# Designing a nanobody against fatty acid-binding protein 1 from Eumeta variegata

Target sequence: MADFLGKVYKYERSENDEAYLDFLGIQGDNRAAYLNAKPSVKLTKNGDNYTFDIMLGERTISNTFQPGKDFDEQMAPGVTYKSTCIVESNKLLQMQQHPSGKLITITREFSPAEMKATTTAEGWSGSATRYYKAV

Starting nanobody, numbered sequentially along the chain: EVQLVESGGGLVQPGGSLRLSCTTSTSIFNFDSMGWYRQAPGKQRELVASITRGGSTNYADSMKGRFTISRDNARNTVFLEMNNLTTEDTAVYYCNAILVIAPPIYHEYWGQGTQVTVSS

Here is the predicted structure of the unmutated complex.
Amino acid sequence: MADFLGKVYKYERSENDEAYLDFLGIQGDNRAAYLNAKPSVKLTKNGDNYTFDIMLGERTISNTFQPGKDFDEQMAPGVTYKSTCIVESNKLLQMQQHPSGKLITITREFSPAEMKATTTAEGWSGSATRYYKAV
Amino acid sequence: EVQLVESGGGLVQPGGSLRLSCTTSTSIFNFDSMGWYRQAPGKQRELVASITRGGSTNYADSMKGRFTISRDNARNTVFLEMNNLTTEDTAVYYCNAILVIAPPIYHEYWGQGTQVTVSS
């Protein structure tokens, strides 16, 4: 079915992260935290449910969803954003509603060895890409 | 640098009321969550109330509807109205804020605290 399900992908490098952070107005220690982070991710499936894990050090944020159905995505303790995900072949498409009303779109493309995550946002003309390697 | 500054604490008699406020040093972004914690001497810091950017509130069960949290997003300010105070409410009250960057990356900020003392 999908060689990528259950695999851990670890952050390797990025393109245009700084431009995305400029658009978001993120500076200082917050900017450094984003740029220096090397998270790992994993997508698993159980029945009709998918679970997407994002892991950094001792922090793990996990979100379980059914494709096409809105869910509350955990962003931080006590903080959720509305999201919808679609799974198409080797792609996980996420549409995330920021509390400001702007739509953030994250397209994750999986292969056996790599995962590429591309972020775009309403009101921003660019895109940012993060590259991960299978562990 | 983000700094949270609490005000409104002080000495009050049982049954009295206080209004706490917390102001941030920056108005250039809205926190995803703001809230109040408290810590009595010899006890662990505990949640009092929190409120999201969208207005959703969470209260510790022990507050029994005596406390009301609100926020002014334009000024990044959070308020705590405290009514029917008892000596068990005596504590240092801390302002808290959470800024989400991108999961799992978020920052948590704390104020220095304001003393609330309830005594007859």

All structures and binding outcomes here come from computational prediction, not from measurement.

## Round 1: D to P at position 32

The binder's D32, in CDR1, rests against the target's V79 and hydrogen-bonds to its Y81. Replacing it with proline is disfavored by the calculation, so the starting design stays.

Proline keeps the V79 contact, which the binder's I98 now shares, but cannot make the hydrogen bond. That loss may contribute, as may proline's restriction of the backbone.

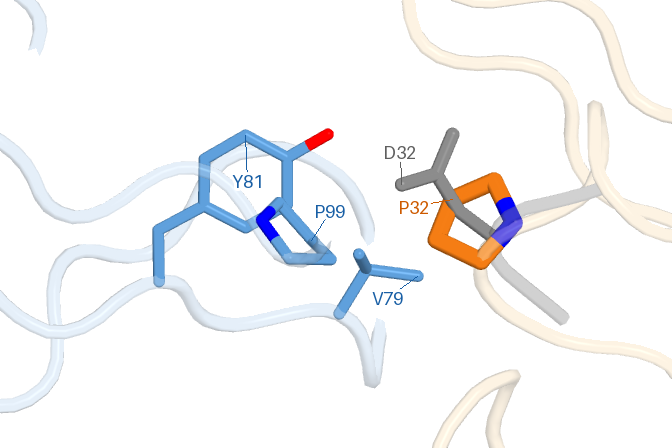
D to P at position 32 near target V79 and Y81, with the old side chain gray, the new one orange and target residues blue. Throughout, dashed lines are the polar contacts of just the one model drawn; the description keeps to bonds found in a majority of the models.

## Round 2: I to F at position 101

The binder's I101, in CDR3, lies against the target's helical residues N30 and Y34. With phenylalanine here, predicted affinity decreases, and isoleucine is retained.

The ring keeps those partners and also reaches target L21, L24 and I26. The contacts alone don't explain the decline, though the larger group may fit awkwardly beside the helices.

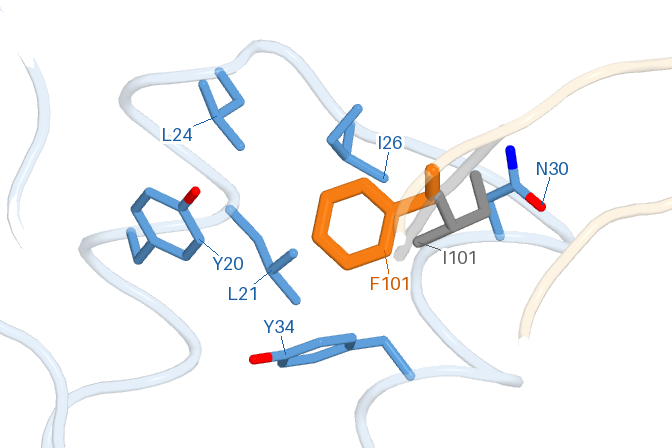
I to F at position 101, with target L21, L24, I26, N30 and Y34.

## Round 3: P to S at position 103

In CDR3, P103 nestles among the target's I54, I61 and M75. Serine improves predicted binding, and this becomes the best design so far.

Only the M75 contact survives. Since hydrophobic contact shrinks, the benefit plausibly comes from the backbone: consecutive prolines at binder positions 103 and 104 are stiff, and removing one may let the loop settle more comfortably.

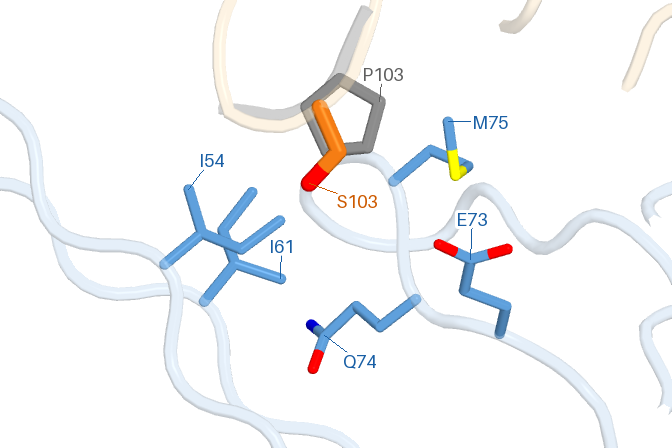
P to S at position 103, with target I54, I61, E73 and M75.

## Round 4: V to T at position 100 and Y to R at position 106

Both sites are in CDR3. V100 touches the target's M75, V79 and Y81, while Y106 lies along its R59, A76 and P77. The pair is strongly disfavored by the calculation and is discarded.

No reliable bound arrangement emerges. Threonine brings a hydroxyl to a largely nonpolar patch, and arginine could repel target R59, but their effects cannot be separated here.

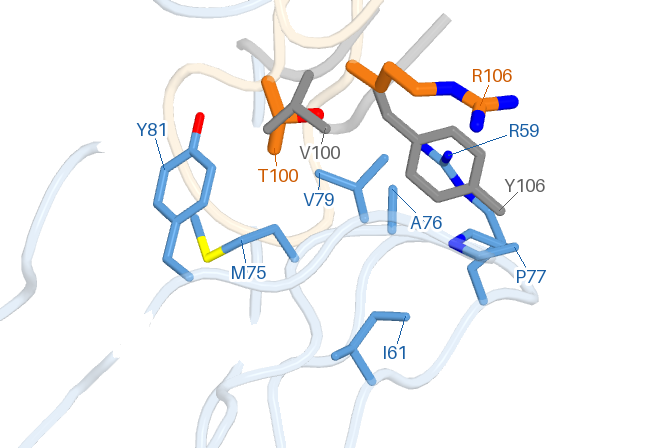
V to T at position 100 and Y to R at position 106, with target R59, M75, P77 and V79.

## Round 5: F to I at position 29 and I to V at position 98

F29, in CDR1, only grazes the target's N30, and I98, in CDR3, contacts its P77. Predicted binding is essentially unchanged, so the round 3 design stands.

The binder's I29 has no consistent partner, V98 shifts to target V79, and binder R53 loses touch with target P99. These look like peripheral contacts that are easily traded.

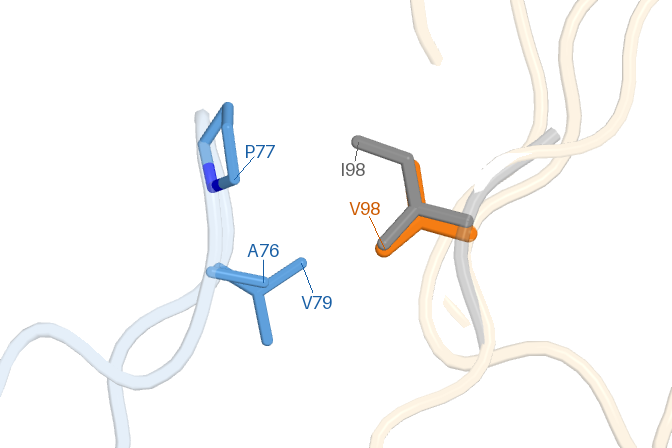
I to V at position 98, with target A76, P77 and V79.

## Round 6: L to S at position 99

The CDR3 residue L99 only brushes the target's N30. With serine, predicted affinity stays about level, and the replacement is not taken up.

Serine is just as loosely associated with that asparagine, suggesting that leucine's bulk does little at the interface.

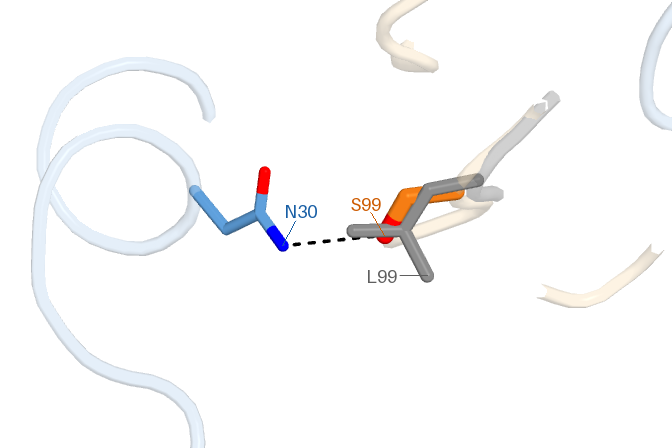
L to S at position 99, beside target N30.

## Round 7: Y to H at position 109

Y109, late in CDR3, also has marginal contact with target N30. The calculation shows no real preference for histidine, and tyrosine stays.

Histidine finds no stable partner, and binder R53 again leaves target P99. Neither contact appears to matter much.

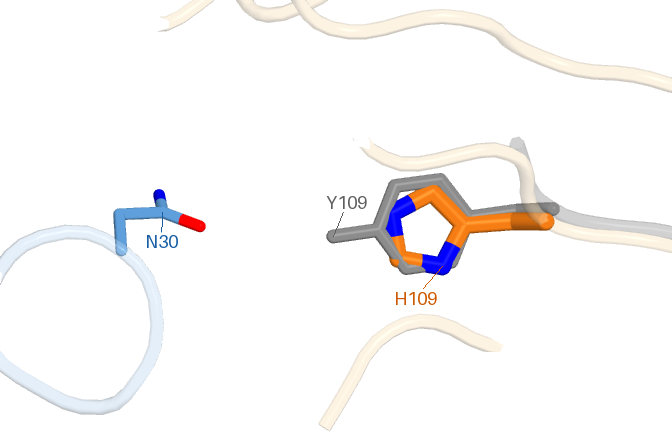
Y to H at position 109, beside target N30.

## Round 8: I to L at position 101 and S to P at position 103

In the best design so far, I101 meets the target's N30 and Y34, and S103 meets its M75. Predicted affinity decreases sharply with these replacements, and both are dropped.

Proline regains target I54 and I61, while leucine trades Y34 for I26. Undoing round 3 probably accounts for part of the decline. Its size hints that leucine's different branching also fits poorly, although leucine is not tested alone.

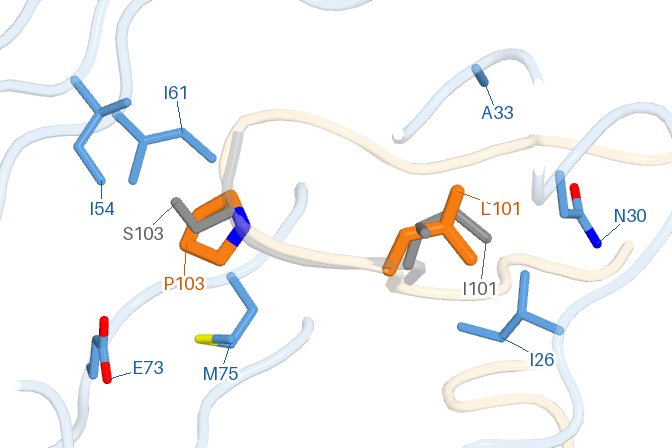
I to L at position 101 and S to P at position 103, with target I26, N30, I54, I61 and M75.

## Round 9: L to S at position 99 and P to G at position 104

L99 skims target N30. P104, in CDR3, presses against the target's I54, L56 and I61, and its backbone hydrogen-bonds to R59. Predicted binding is improved, and both replacements enter the best design so far.

Glycine gives up those contacts for a backbone-to-backbone hydrogen bond with target M75, and binder S103 now hydrogen-bonds to target E73 and Q96. Binder R53 and I105 lose target P99 and A33, respectively. Because serine at 99 was neutral alone, glycine is the likely cause. Its flexibility and free backbone NH may let the loop reach these polar partners.

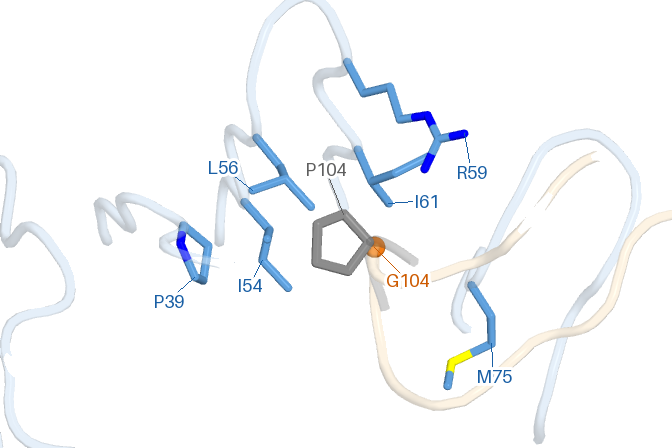
P to G at position 104, with target I54, L56, R59, I61 and M75.

## Round 10: N to R at position 30

The binder's own N30, in CDR1, has no lasting contact with the target. Arginine leaves predicted binding about the same and is not adopted.

It finds no regular partner either. Elsewhere, binder Y106 gains target I61, and binder D32 loses its hydrogen bond to target Y81. That bond seems dispensable here, so its loss may not fully explain round 1.

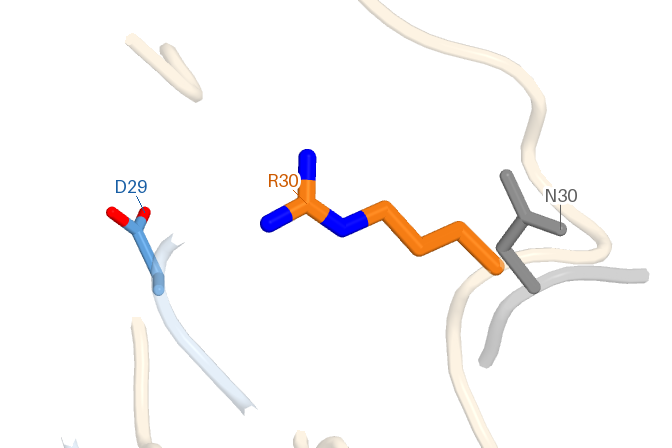
N to R at binder position 30, with target D29.

## Round 11: V to L at position 100 and G to F at position 104

V100 sits against the target's M75 and V79, and G104 pairs with the M75 backbone. Predicted binding is greatly reduced, so the round 9 design remains.

Leucine exchanges target V79 for Y81. Phenylalanine keeps the backbone bond and spreads across target I54, L56, R59, T60 and I61. Meanwhile, binder D32 loses its bond to Y81, and binder Y106 its backbone bond to R59. Added bulk may displace the loop, but either replacement could be responsible.

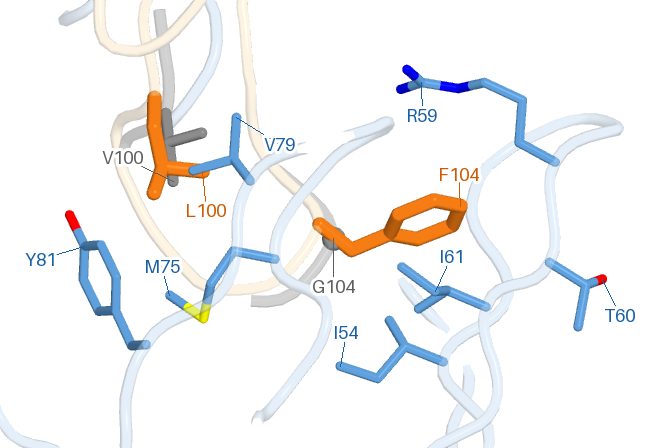
V to L at position 100 and G to F at position 104, with target I54, R59, I61, M75 and Y81.

## Round 12: I to R at position 98

The binder's I98 leans on P77 in a target loop. Arginine is neither favored nor disfavored by the calculation, and isoleucine is kept.

Arginine maintains the contact and hydrogen-bonds to the P77 backbone. Binder Y109 gains a hydrogen bond and packing with target D29, while the bond from binder D32 to target Y81 disappears. The gains and loss may simply balance.

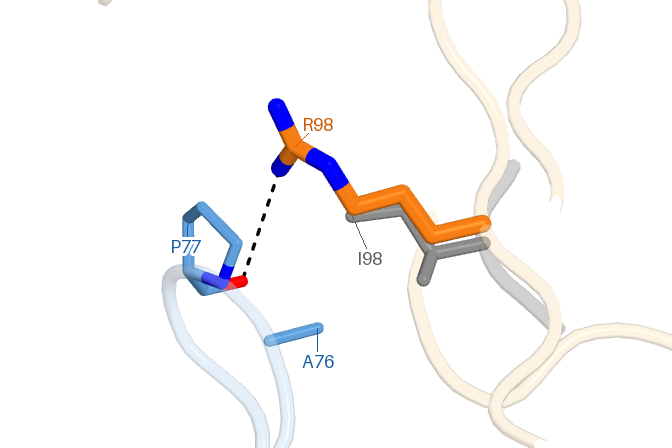
I to R at position 98, with target A76 and P77.

## Round 13: Y to S at position 106

The binder's Y106 covers target R59, A76 and P77, hydrogen-bonding to R59 through both backbone and side chain. With serine, predicted affinity hardly moves, and the best design so far is unchanged.

Serine makes only faint contact with target A33, R59 and A76. Binder V100 picks up target Y81, and binder I98 loses target P77. Despite its extensive contacts, the aromatic ring is evidently not essential.

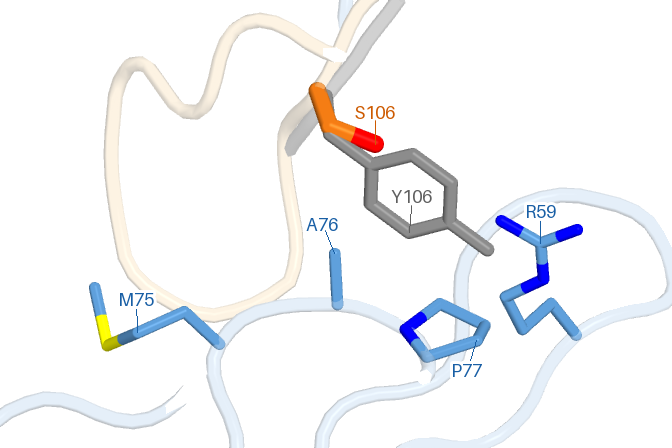
Y to S at position 106, with target R59, A76 and P77.

## Round 14: S to D at position 33

S33, in CDR1, is at the fringe of the target's V79. Aspartate causes a large decrease in predicted affinity and is rejected.

It packs against that valine, while binder I98 loses target P77 and binder S103 loses its bond to target Q96. A carboxylate beside a nonpolar side chain probably sheds water without compensation, and it may also nudge CDR3 out of place.

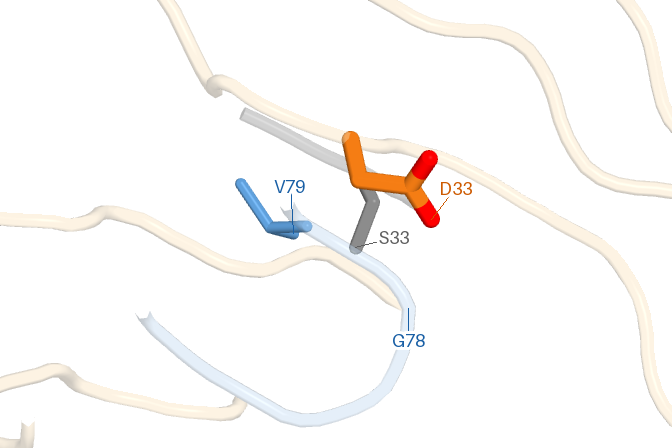
S to D at position 33, with target G78 and V79.

## Round 15: S to D at position 103

The binder's S103 hydrogen-bonds to target E73 and Q96 and touches M75. The calculation disfavors aspartate, so serine stays.

Aspartate contacts target I54 and M75 and forms a salt bridge with target R108, but it sits close to the negatively charged E73. Binder Y106 gains target I61, and binder D32 loses its bond to Y81. Repulsion and the loss of serine's hydrogen bonds likely outweigh the salt bridge.

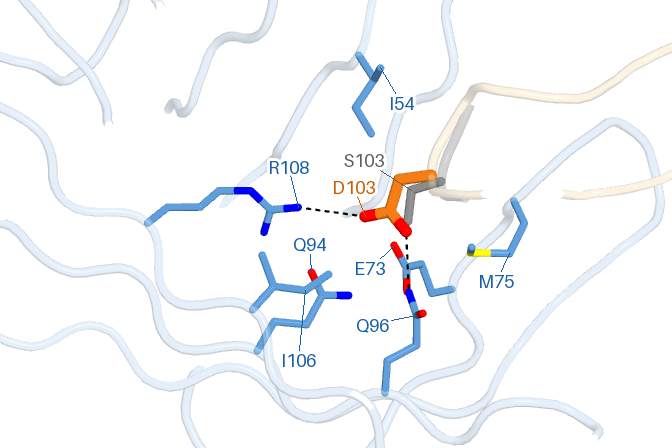
S to D at position 103, with target E73, M75, Q96 and R108.

## Round 16: A to V at position 102 and Y to R at position 106

A102, in CDR3, tucks against the target's Y34, and Y106 engages its R59, A76 and P77. Predicted binding is much reduced, and neither replacement is carried forward.

The model cannot place this binder with confidence. Valine might crowd Y34, but arginine at 106 is a suspect shared with round 4.

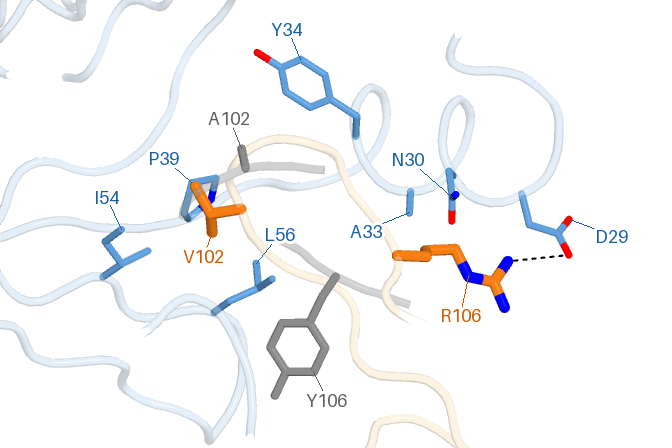
A to V at position 102 and Y to R at position 106, with target N30, A33, Y34 and L56.

## Round 17: I to F at position 105 and Y to R at position 106

I105, in CDR3, contacts the target's Y34 and A37, and neighboring Y106 has the same partners as before. Predicted affinity falls steeply, and the pair is set aside.

Again there is no dependable complex to inspect. Every variant with arginine at 106 fares this way, whereas serine is tolerated, which suggests a conflict with target R59 rather than a need for tyrosine. Arginine is never tested alone, however, so its companion replacements may contribute.

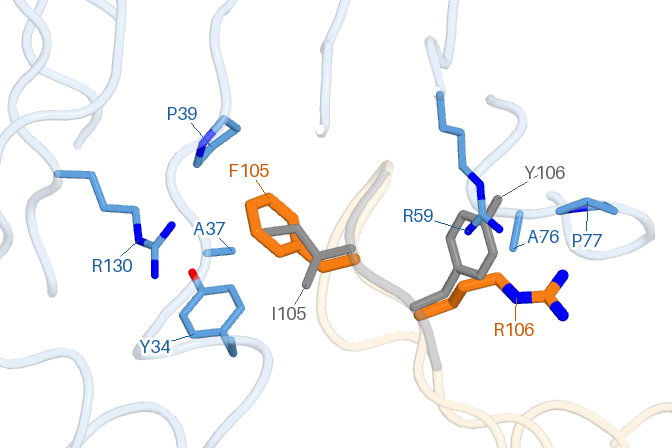
I to F at position 105 and Y to R at position 106, with target Y34, A37, R59 and P77.

## The final design and what the target wants

The best design overall comes from round 9 and carries L to S at position 99, P to S at position 103 and P to G at position 104. Its predicted binding is far better than the starting design's, with moderate confidence in the modelled interface.

Final sequence: EVQLVESGGGLVQPGGSLRLSCTTSTSIFNFDSMGWYRQAPGKQRELVASITRGGSTNYADSMKGRFTISRDNARNTVFLEMNNLTTEDTAVYYCNAISVIASGIYHEYWGQGTQVTVSS

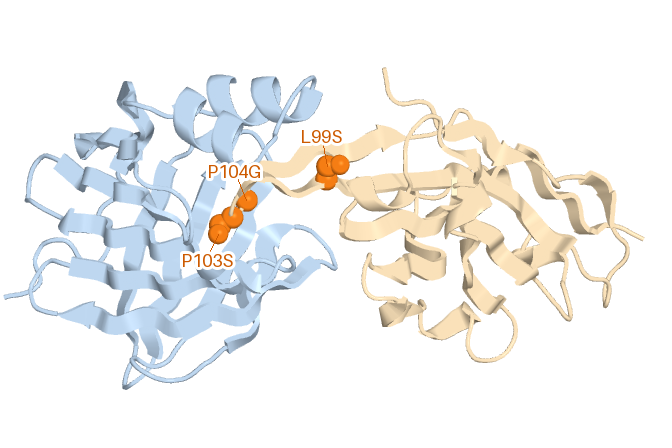
The whole final complex, with the target pale blue, the binder pale orange and side chains that differ from the start as orange spheres.

CDR3 carries most of the interface. The predictions favor a small, neutral hydrogen-bonding residue at binder position 103, facing target E73 and Q96, and glycine at 104, pairing with the M75 backbone. Around them, the design keeps modest hydrophobic side chains: V100 on target M75 and V79, and I101, A102 and I105 around target Y34. Of these, only position 101 is tested alone, and isoleucine is preferred to phenylalanine. In CDR1, the calculation favors keeping D32 and S33 beside target V79.

Binder positions 30, 98, 99 and 109 tolerate the replacements tried, and 106 accepts tyrosine or serine. The predictions argue against proline at 32, 103 or 104, aspartate at 33 or 103, and probably arginine at 106. Extra bulk at 101 or 104 brings more contact without better predicted binding, so this target appears to prefer a flexible loop with well-placed hydrogen bonds.